Mutating a nanobody against the urease accessory protein UreE

The target is UreE from Bacteroidota, possibly a single domain of it: MVIEQILGSLKDIEIANRRVELIQVEWFEANKRIQRRKTNQGTEVAIRFMKEGQRLRQDDVIYMDEDKIIAIDILPCDAIQVTPHNMVEMGSVAYEIGNKHLPVFIQDDLILIPYEEPIFKWLNASGYHTEKVHKKLLNIVNASVQPHSHGHSHGEGNSIFSKIMGLGK

The starting binder is a nanobody (VHH) of 116 residues: QLQLVESGGGLVQAGGSLRLSCTASGSTYNMGWFRQGPGKEREFVAVIDVYGLRIYYVDSVKGRFTISRDNAKNTLYLQMNSLKSEDTAVYYCAAQASIDSTEDYWGKGTRVTVSS

Predicted starting complex, target first:
């Protein structure tokens, strides 16, 4: 079947006697406009959103009939959780991680970043309260389409990607 | 050793379209397209992060070119629309193997010629 739009959220619909089937995706697969998936019951689904930037979210309903509902389930992953002491720390961590070209998620006043050991060690060495956790990454802050937002001070390494993605000209 | 193989180059008339592909032999982090025109230095065209969230283009291709990737297939794409003679170049795929990579990997390139 082909899915071209989100119908609503599991939280807002009447499930009644319907079966709920899940398309389980990694957080980084949720932003694909075109993808083919199977539900946890084996139903094949082709997702084809018309606009770029349409992100699948936890509990999004993509199909509903009288017998079943198909919804999105974001898989948990290993992540770095930072517990900021105040809004200055929240801003500082988000800024510094953004300068490293990594996605930043904010959930329940916590900062979540996909797990990378060098980043975990760096955050600990910087004095932030950090933990390794296994959680769903849901509320991304730094969508990748922000041109010209980069500070220059930290284009690290010899990689040409560090220069281009760090400097943002 | 990460290997990158480009395909999809060719001859196309100005105003036309072409789609480039680059397949990596393994997992990659950031990826991008670069080009080298006749008598010119290699220049950045477009880059995309591993998550597909951060995307940057050189100004001369904005609105005409679209970079994308399919991590399940280890494949990078460049959709080139409204091609101009100035887009004539050898197009190179480049990638990082990991966030900590100190070196970049490069393909051998695919030639794109835009005739007027």
């Amino acid at each position: 079947m082909v899915i071209e739009q989100i119908l609503g959220s599991l939280k807002d619909i009447e499930i009644a006697n319907r079966r709920v089937e899940l398309i389980q995706v990694e957080w980084f697969e949720a932003n694909k406009r075109i993808q083919r998936r199977k539900t946890n019951q084996g139903t094949e689904v082709a997702i084809r959103f018309m606009k770029e930037g349409q992100r699948l979210r936890q509990d999004d309903v993509i199909y509903m009939d009288e017998d079943k509902i198909i919804a999105i389930d974001i898989l948990p992953c290993d992540a770095i959780q930072v517990t900021p002491h105040n809004m200055v720390e929240m801003g500082s961590v988000a800024y510094e991680i953004g300068n490293k070209h990594l996605p930043v998620f904010i959930q329940d006043d916590l900062i979540l970043i996909p797990y990378e050991e060098p980043i975990f060690k760096w955050l600990n060495a910087s004095g932030y309260h950090t933990e390794k956790v296994h959680k769903k990454l849901l509320n991304i802050v730094n969508a990748s389409v922000q041109p010209h937002s980069h500070g220059h001070s930290h284009g690290e390494g010899n990689s040409i990607f560090s220069k281009i993605m760090g400097l943002g000209k | 050793q990460l290997q990158l193989v480009e395909s999809g180059g060719g001859l196309v008339q100005a105003g036309g379209s072409l789609r480039l592909s680059c397949t990596a032999s393994g997992s990659t982090y950031n990826m991008g397209w670069f080009r080298q025109g006749p008598g010119k230095e290699r220049e950045f065209v477009a880059v995309i992060d591993v998550y597909g969230l951060r995307i940057y283009y050189v100004d001369s291709v904005k609105g005409r070119f679209t970079i994308s990737r399919d991590n399940a297939k280890n494949t990078l794409y460049l959709q080139m629309n409204s091609l101009k003679s100035e887009d004539t170049a050898v197009y190179y795929c480049a990638a990082q193997a990991s966030i900590d990579s100190t070196e970049d990997y490069w393909g051998k390139g695919t030639r794109v010629t835009v005739s007027s």

The target site includes the nonpolar Trp27, Phe28, Leu102, Pro103, Pro114, Pro118, Ile119 and Trp122, the charged Lys100, Glu116 and Glu117, and a helical stretch bearing Phe161, Ile164 and Met165. All structures and binding outcomes here are computed predictions, not measurements.

Numbering runs sequentially along each chain and follows no antibody scheme. Every mutation is in the binder, either in its framework or in its binding loops, CDR1 to CDR3. Each design is made from and compared with the best so far, called the incumbent.

With Leu53 to Ile introduced in CDR2, predicted affinity holds steady. The mutation moves a branch closer to the backbone, but neither this design nor the start can be placed reliably on the target, so there are no contacts to compare.

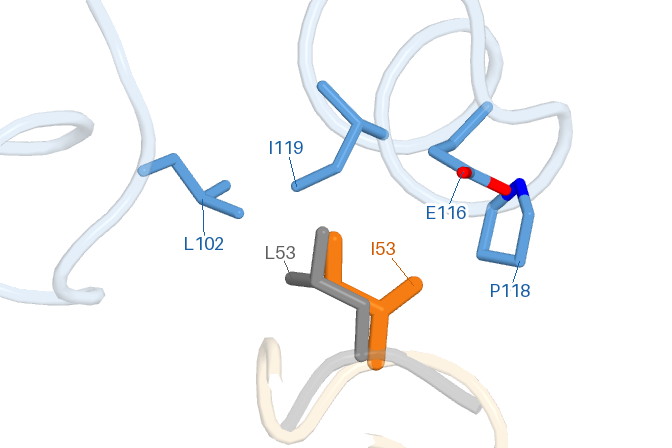
Leu53 to Ile, with the old binder laid onto the new pose, shows the old side chain in gray, the new in orange, and target Leu102, Glu116, Pro118 and Ile119 in blue. Only one of the repeated predictions is pictured each time, with dashes for its possible hydrogen bonds; the discussion ignores those that don't recur across predictions.

Asp100 to Ala, in CDR3, ties with the incumbent in predicted binding. Removing the negative charge leaves the binder's placement uncertain, and the mutation is not kept.

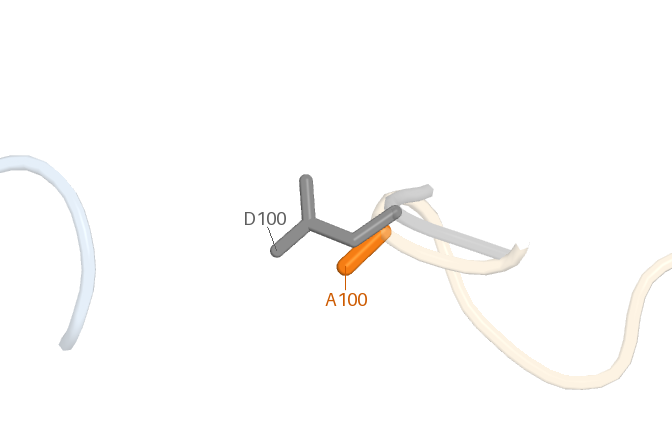
Asp100 to Ala, with the old binder laid onto the new pose and no target residue close enough to draw.

In the next design, Val47 to Ile and Ile55 to His, on either flank of CDR2, render the modelled binder no more or less sticky. Ile47 rests against target Phe161, Ile164 and Met165, while His55 finds no lasting partner. A plausible nonpolar contact need not bring a gain, and the start remains the incumbent.

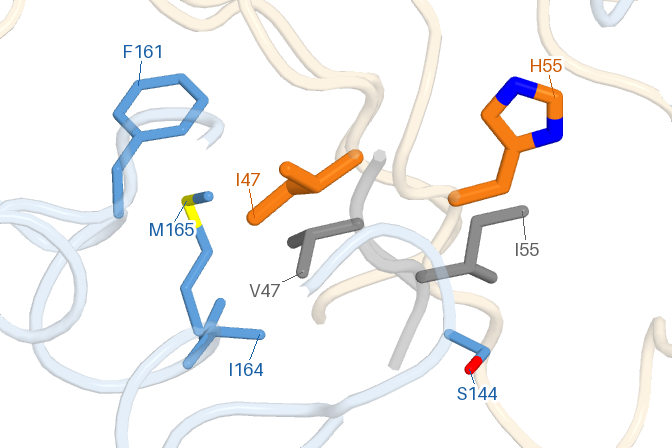
Val47 to Ile and Ile55 to His, with target Ser144, Phe161, Ile164 and Met165.

Put simply, Tyr29 to His in CDR1 and Arg54 to Ser in CDR2 are predicted to leave the binder sticking much as before. No dependable pose emerges to interpret, and both are dropped.

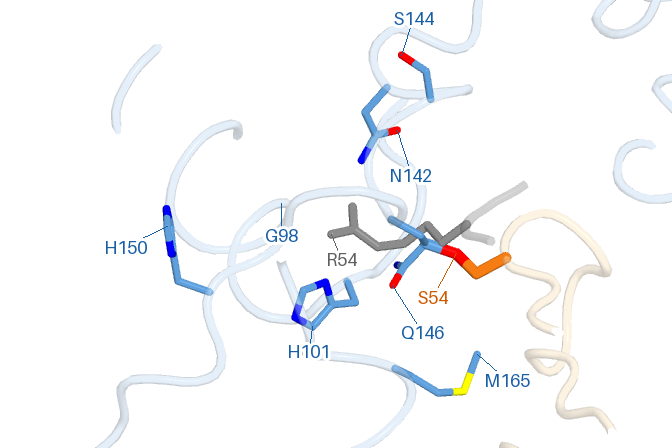
Arg54 to Ser, with target residues including His101, Asn142, Gln146 and Met165.

As a result of Leu53 to Ile and, in CDR3, Ile99 to Tyr, computed affinity holds. The added aromatic ring does not settle the binder's position, and the incumbent stays.

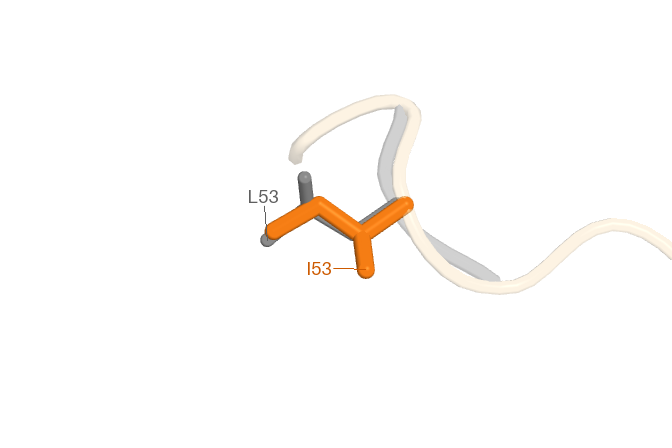
Leu53 to Ile, with the old binder overlaid on the new pose and no target residue within drawing range.

With Gly32 to Phe at the end of CDR1 and Gly52 to Asp in CDR2, predicted affinity falls. Replacing glycines can crowd neighbors or strain a turn, but without a trustworthy pose that is conjecture. Neither is kept.

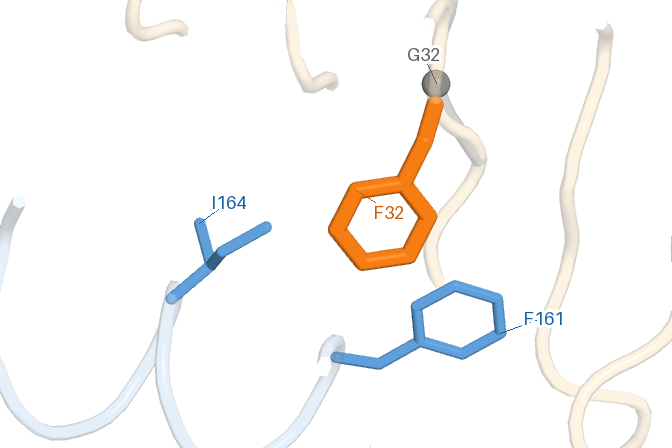
Gly32 to Phe, with the old binder laid onto the new pose, beside target Phe161 and Ile164.

When Gly32 to Phe and Ala94 to Met, at the base of CDR3, face the incumbent, the predicted advantage goes to the incumbent. The pose is again unresolved. Both designs carrying Phe32 lose ground, which suggests that bulk is unwelcome there, although neither tests it alone.

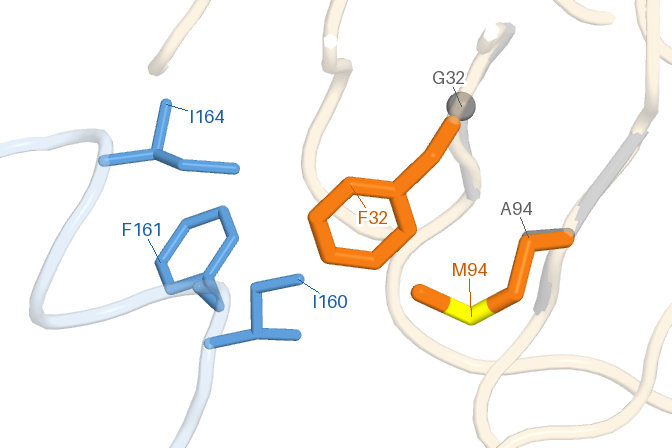
Gly32 to Phe and Ala94 to Met, with the old binder laid onto the new pose, beside target Ile160, Phe161 and Ile164.

Tyr51 to Phe and Leu53 to Ile, both in CDR2, render the modelled binder far stickier. It now takes a defined pose, with Phe51 nestled among target Trp27, Leu102, Pro103, Pro114, Glu116 and Ile119, and Ile53 against target Trp27 and Phe28. Phenylalanine is tyrosine without the hydroxyl, a group that is probably costly to bury in this mostly nonpolar pocket. Since Ile53 alone changed little, Phe51 is the likely driver, though the two may cooperate. This design becomes the incumbent.

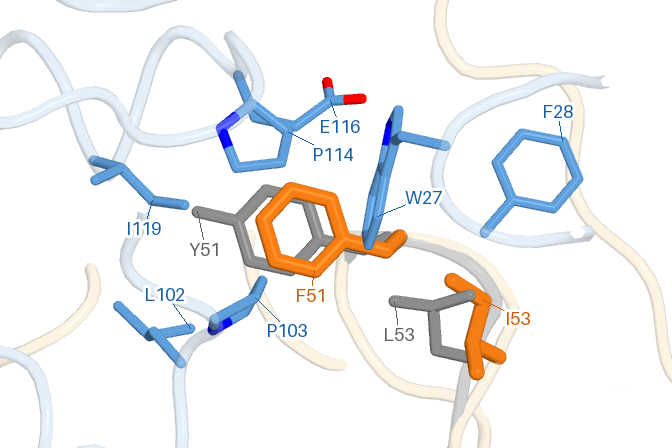
Tyr51 to Phe and Leu53 to Ile, with the old binder laid onto the new pose, among target Trp27, Phe28, Leu102, Pro103, Pro114, Glu116 and Ile119.

Tyr29 to Phe, with Ala95 to Ile in CDR3, is expected to leave the binder sticking about as before. Residue 29 trades target Pro118 for Leu102 and Ile119, residue 95 still only grazes target Phe161, and binder Gln96 loses its hydrogen bond to target Ser159. Gains and losses may cancel, and neither mutation is kept.

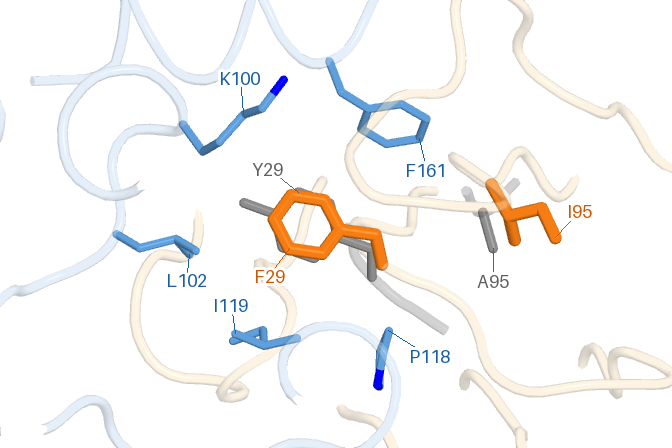
Tyr29 to Phe and Ala95 to Ile, with target Lys100, Leu102, Pro118, Ile119 and Phe161.

As a result of Thr28 to Met in CDR1, predicted affinity increases. Methionine is longer and less polar than threonine, but both merely brush target Pro118, so the contacts do not explain the gain. Met28 is carried forward.

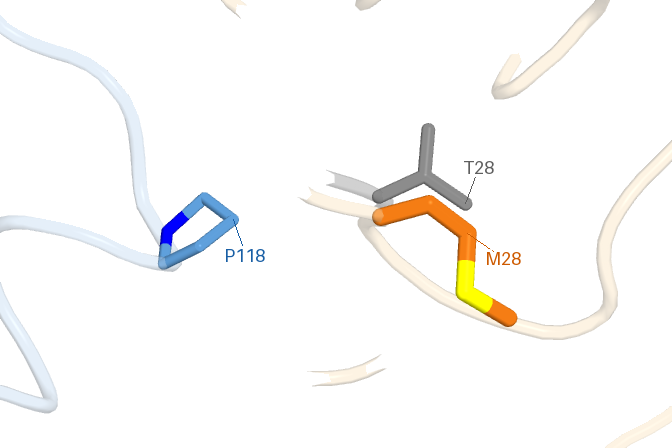
Thr28 to Met, with target Pro118.

With Ser27 to Pro in CDR1 and Asp100 to Tyr introduced, computed affinity falls sharply. In the incumbent, Ser27 lies against target Glu117 and Pro118 and hydrogen-bonds to the former, while Asp100 forms a salt bridge with target Lys100 and a hydrogen bond to Trp122. The variant has no reliable pose and is discarded. Proline cannot donate a hydrogen bond and tyrosine lacks the charge, so either could be responsible.

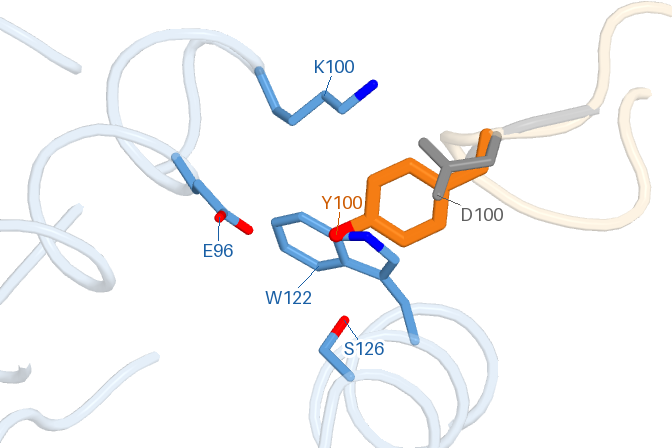
Asp100 to Tyr, with the variant laid onto the earlier pose, near target Glu96, Lys100, Trp122 and Ser126.

Ile99 to Tyr alone, set against the incumbent, leaves the incumbent far ahead in predicted binding. Ile99 fits against target Lys100 and Trp122, whereas with tyrosine the pose becomes uncertain, perhaps because the ring is too large for that space. The same mutation seemed harmless earlier, when there was no settled interface to disrupt.

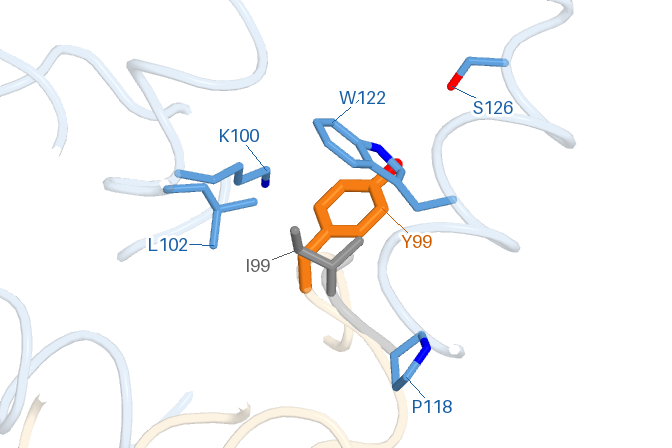
Ile99 to Tyr, with the variant laid onto the earlier pose, near target Lys100, Leu102, Pro118 and Trp122.

Gly32 to Ile renders the modelled binder far less sticky. Gly32 lies just within reach of target Phe161, but adding a nonpolar side chain costs the binder its defined pose. Together with the Phe32 designs, this suggests there is little room here, either at the interface or within the nanobody. Glycine stays.

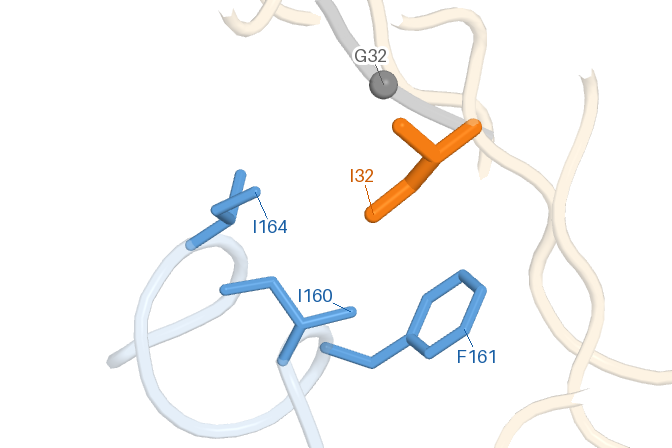
Gly32 to Ile, with target Ile160, Phe161 and Ile164.

Put simply, Arg54 to Thr and, late in CDR3, Asp104 to Leu are predicted to make the binder stick more tightly. Arg54 had leaned on target Met165 and hydrogen-bonded to its backbone. Asp104 had touched target Ser159 and Phe161, with hydrogen bonds to Ser159 and the Ile160 backbone. Neither replacement keeps a steady contact, and binder Asn30, Phe34 and Ala94 lose their packing against target Met165, Ile164 and Phe161, respectively. These losses do not explain a gain, though the charged groups may have been costly to withdraw from water. Both mutations enter the incumbent.

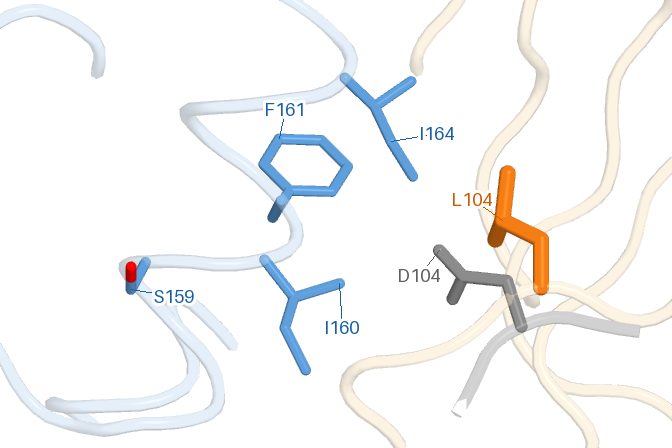
Asp104 to Leu, with target Ser159, Ile160, Phe161 and Ile164.

As a result of Phe51 to His and Asp100 to Leu, predicted affinity decreases steeply. The binder can no longer be placed with confidence, and the incumbent stands. Histidine offers a smaller, polar ring to the pocket around target Leu102 and Ile119, and leucine cannot form the salt bridge with target Lys100. Either change, or both, could account for the loss.

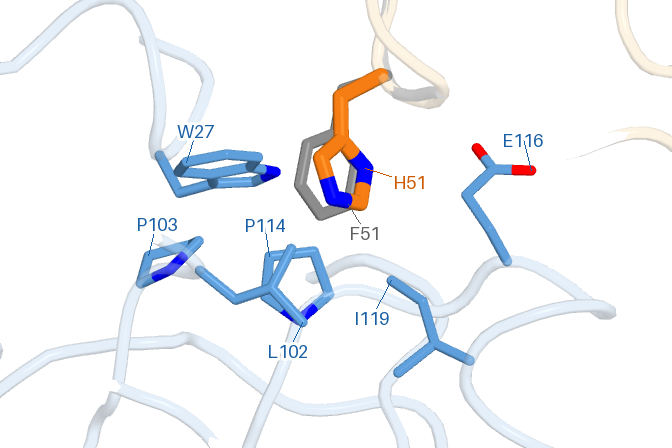
Phe51 to His, with the variant laid onto the earlier pose, among target Trp27, Leu102, Pro103, Pro114, Glu116 and Ile119.

With Tyr29 to Gly and, in CDR3, Thr102 to Asp, modelled affinity drops a long way. Gly29 only skims target Pro118, where the tyrosine had packed, and Asp102 meets target Lys163, where threonine had no regular partner. The pose shifts: binder Asp100 gains contact with target Trp122, but both it and Ile99 let go of target Lys100. The missing ring or the new charge may pull the loops out of position, and neither mutation is kept.

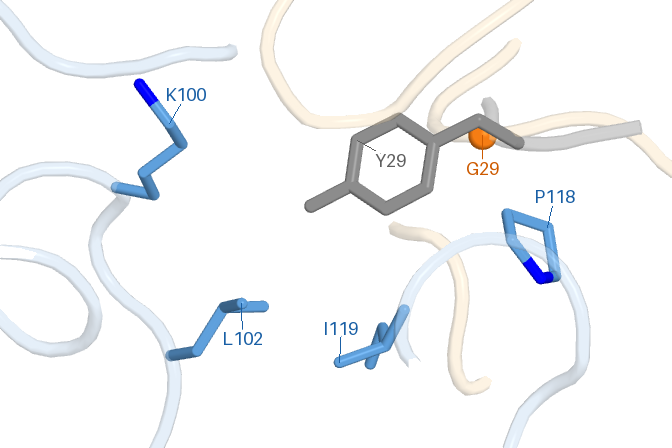
Tyr29 to Gly, with target Lys100, Leu102, Pro118 and Ile119.

Phe51 to Val with Ser101 to Val, compared with the incumbent, gives the incumbent a large predicted advantage. Val51 loses target Trp27 and scarcely reaches the rest of the pocket. Residue 101, in CDR3, makes no stable target contact in either form, so the underfilled pocket is the likelier cause. Being nonpolar seems not to be enough at position 51.

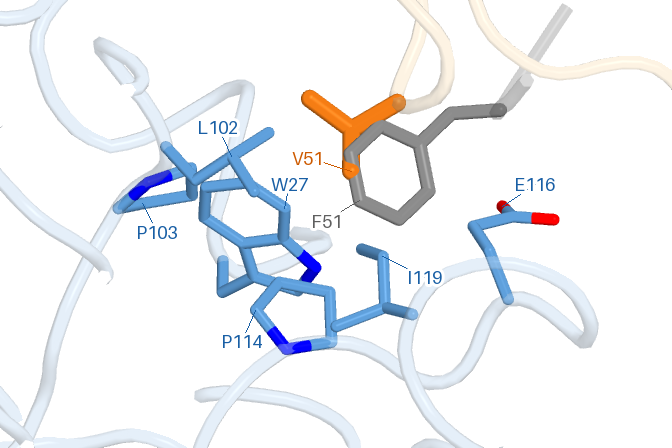
Phe51 to Val, with target Trp27, Leu102, Pro103, Pro114, Glu116 and Ile119.

Ile53 to Leu and Leu104 to Asp, both returns to starting residues, render the modelled binder about as sticky as before. Leu53 covers target Trp27 and Phe28 as isoleucine did. The pose shifts, Asp104, Asn30, Phe34 and Ala94 recover their contacts along target Ser159 to Met165, and Phe51 parts from target Trp27. The tie hints that Thr54 mattered more than Leu104 in their joint gain, though no design isolates it. The incumbent stays.

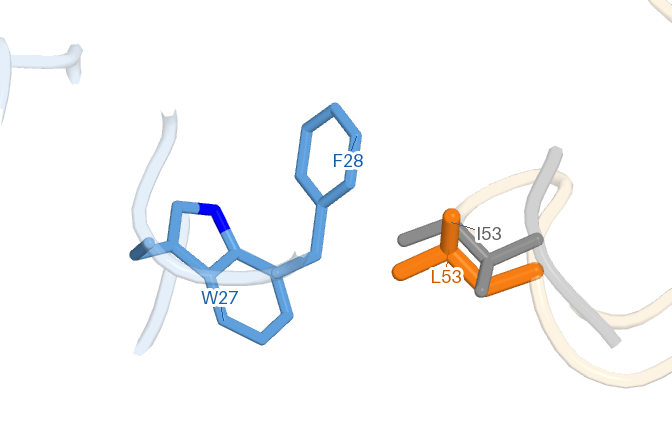
Ile53 to Leu, with target Trp27 and Phe28.

The best design overall carries Thr28 to Met, Tyr51 to Phe, Leu53 to Ile, Arg54 to Thr and Asp104 to Leu. It is predicted to bind far better than the start, with moderate confidence in the modelled interface.

Its sequence is: QLQLVESGGGLVQAGGSLRLSCTASGSMYNMGWFRQGPGKEREFVAVIDVFGITIYYVDSVKGRFTISRDNAKNTLYLQMNSLKSEDTAVYYCAAQASIDSTELYWGKGTRVTVSS

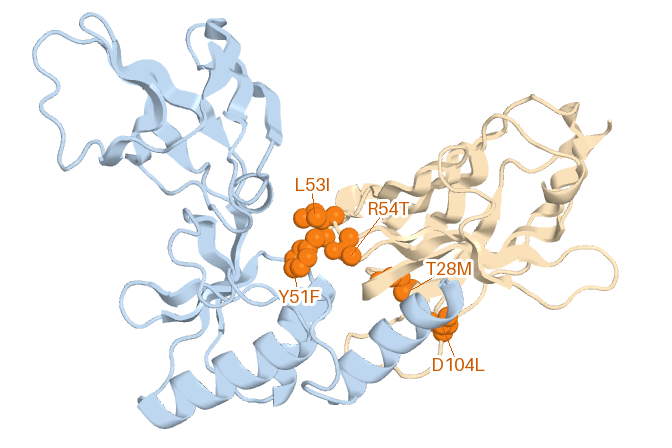
The whole final complex, with the target pale blue, the binder pale orange, and side chains that differ from the start as orange spheres.

Against this target, the predictions favor a large, nonpolar ring at binder position 51, filling the pocket around target Leu102, Pro103, Pro114 and Ile119. Beside it, either isoleucine or leucine at 53 covers target Trp27 and Phe28. In CDR3 they favor a branched aliphatic residue at 99 against target Trp122 and Lys100, and probably an acid at 100 to pair with that lysine. In CDR1 they favor a small hydrogen-bonding residue at 27 for target Glu117 and an aromatic ring at 29, though positions 27, 29 and 100 are tested in the settled pose only alongside other mutations.

Binder Asn30, Val50, Tyr56 and Asn71 also touch the target but are never varied. Met28 and the pairing of Thr54 with Leu104 are favored for reasons the contacts leave unclear. The predictions argue against a small or polar residue at 51, bulk at 32, tyrosine at 99 and changes that break the salt bridge to target Lys100, and they show no clear reward for extra contacts along target Ser159 to Met165.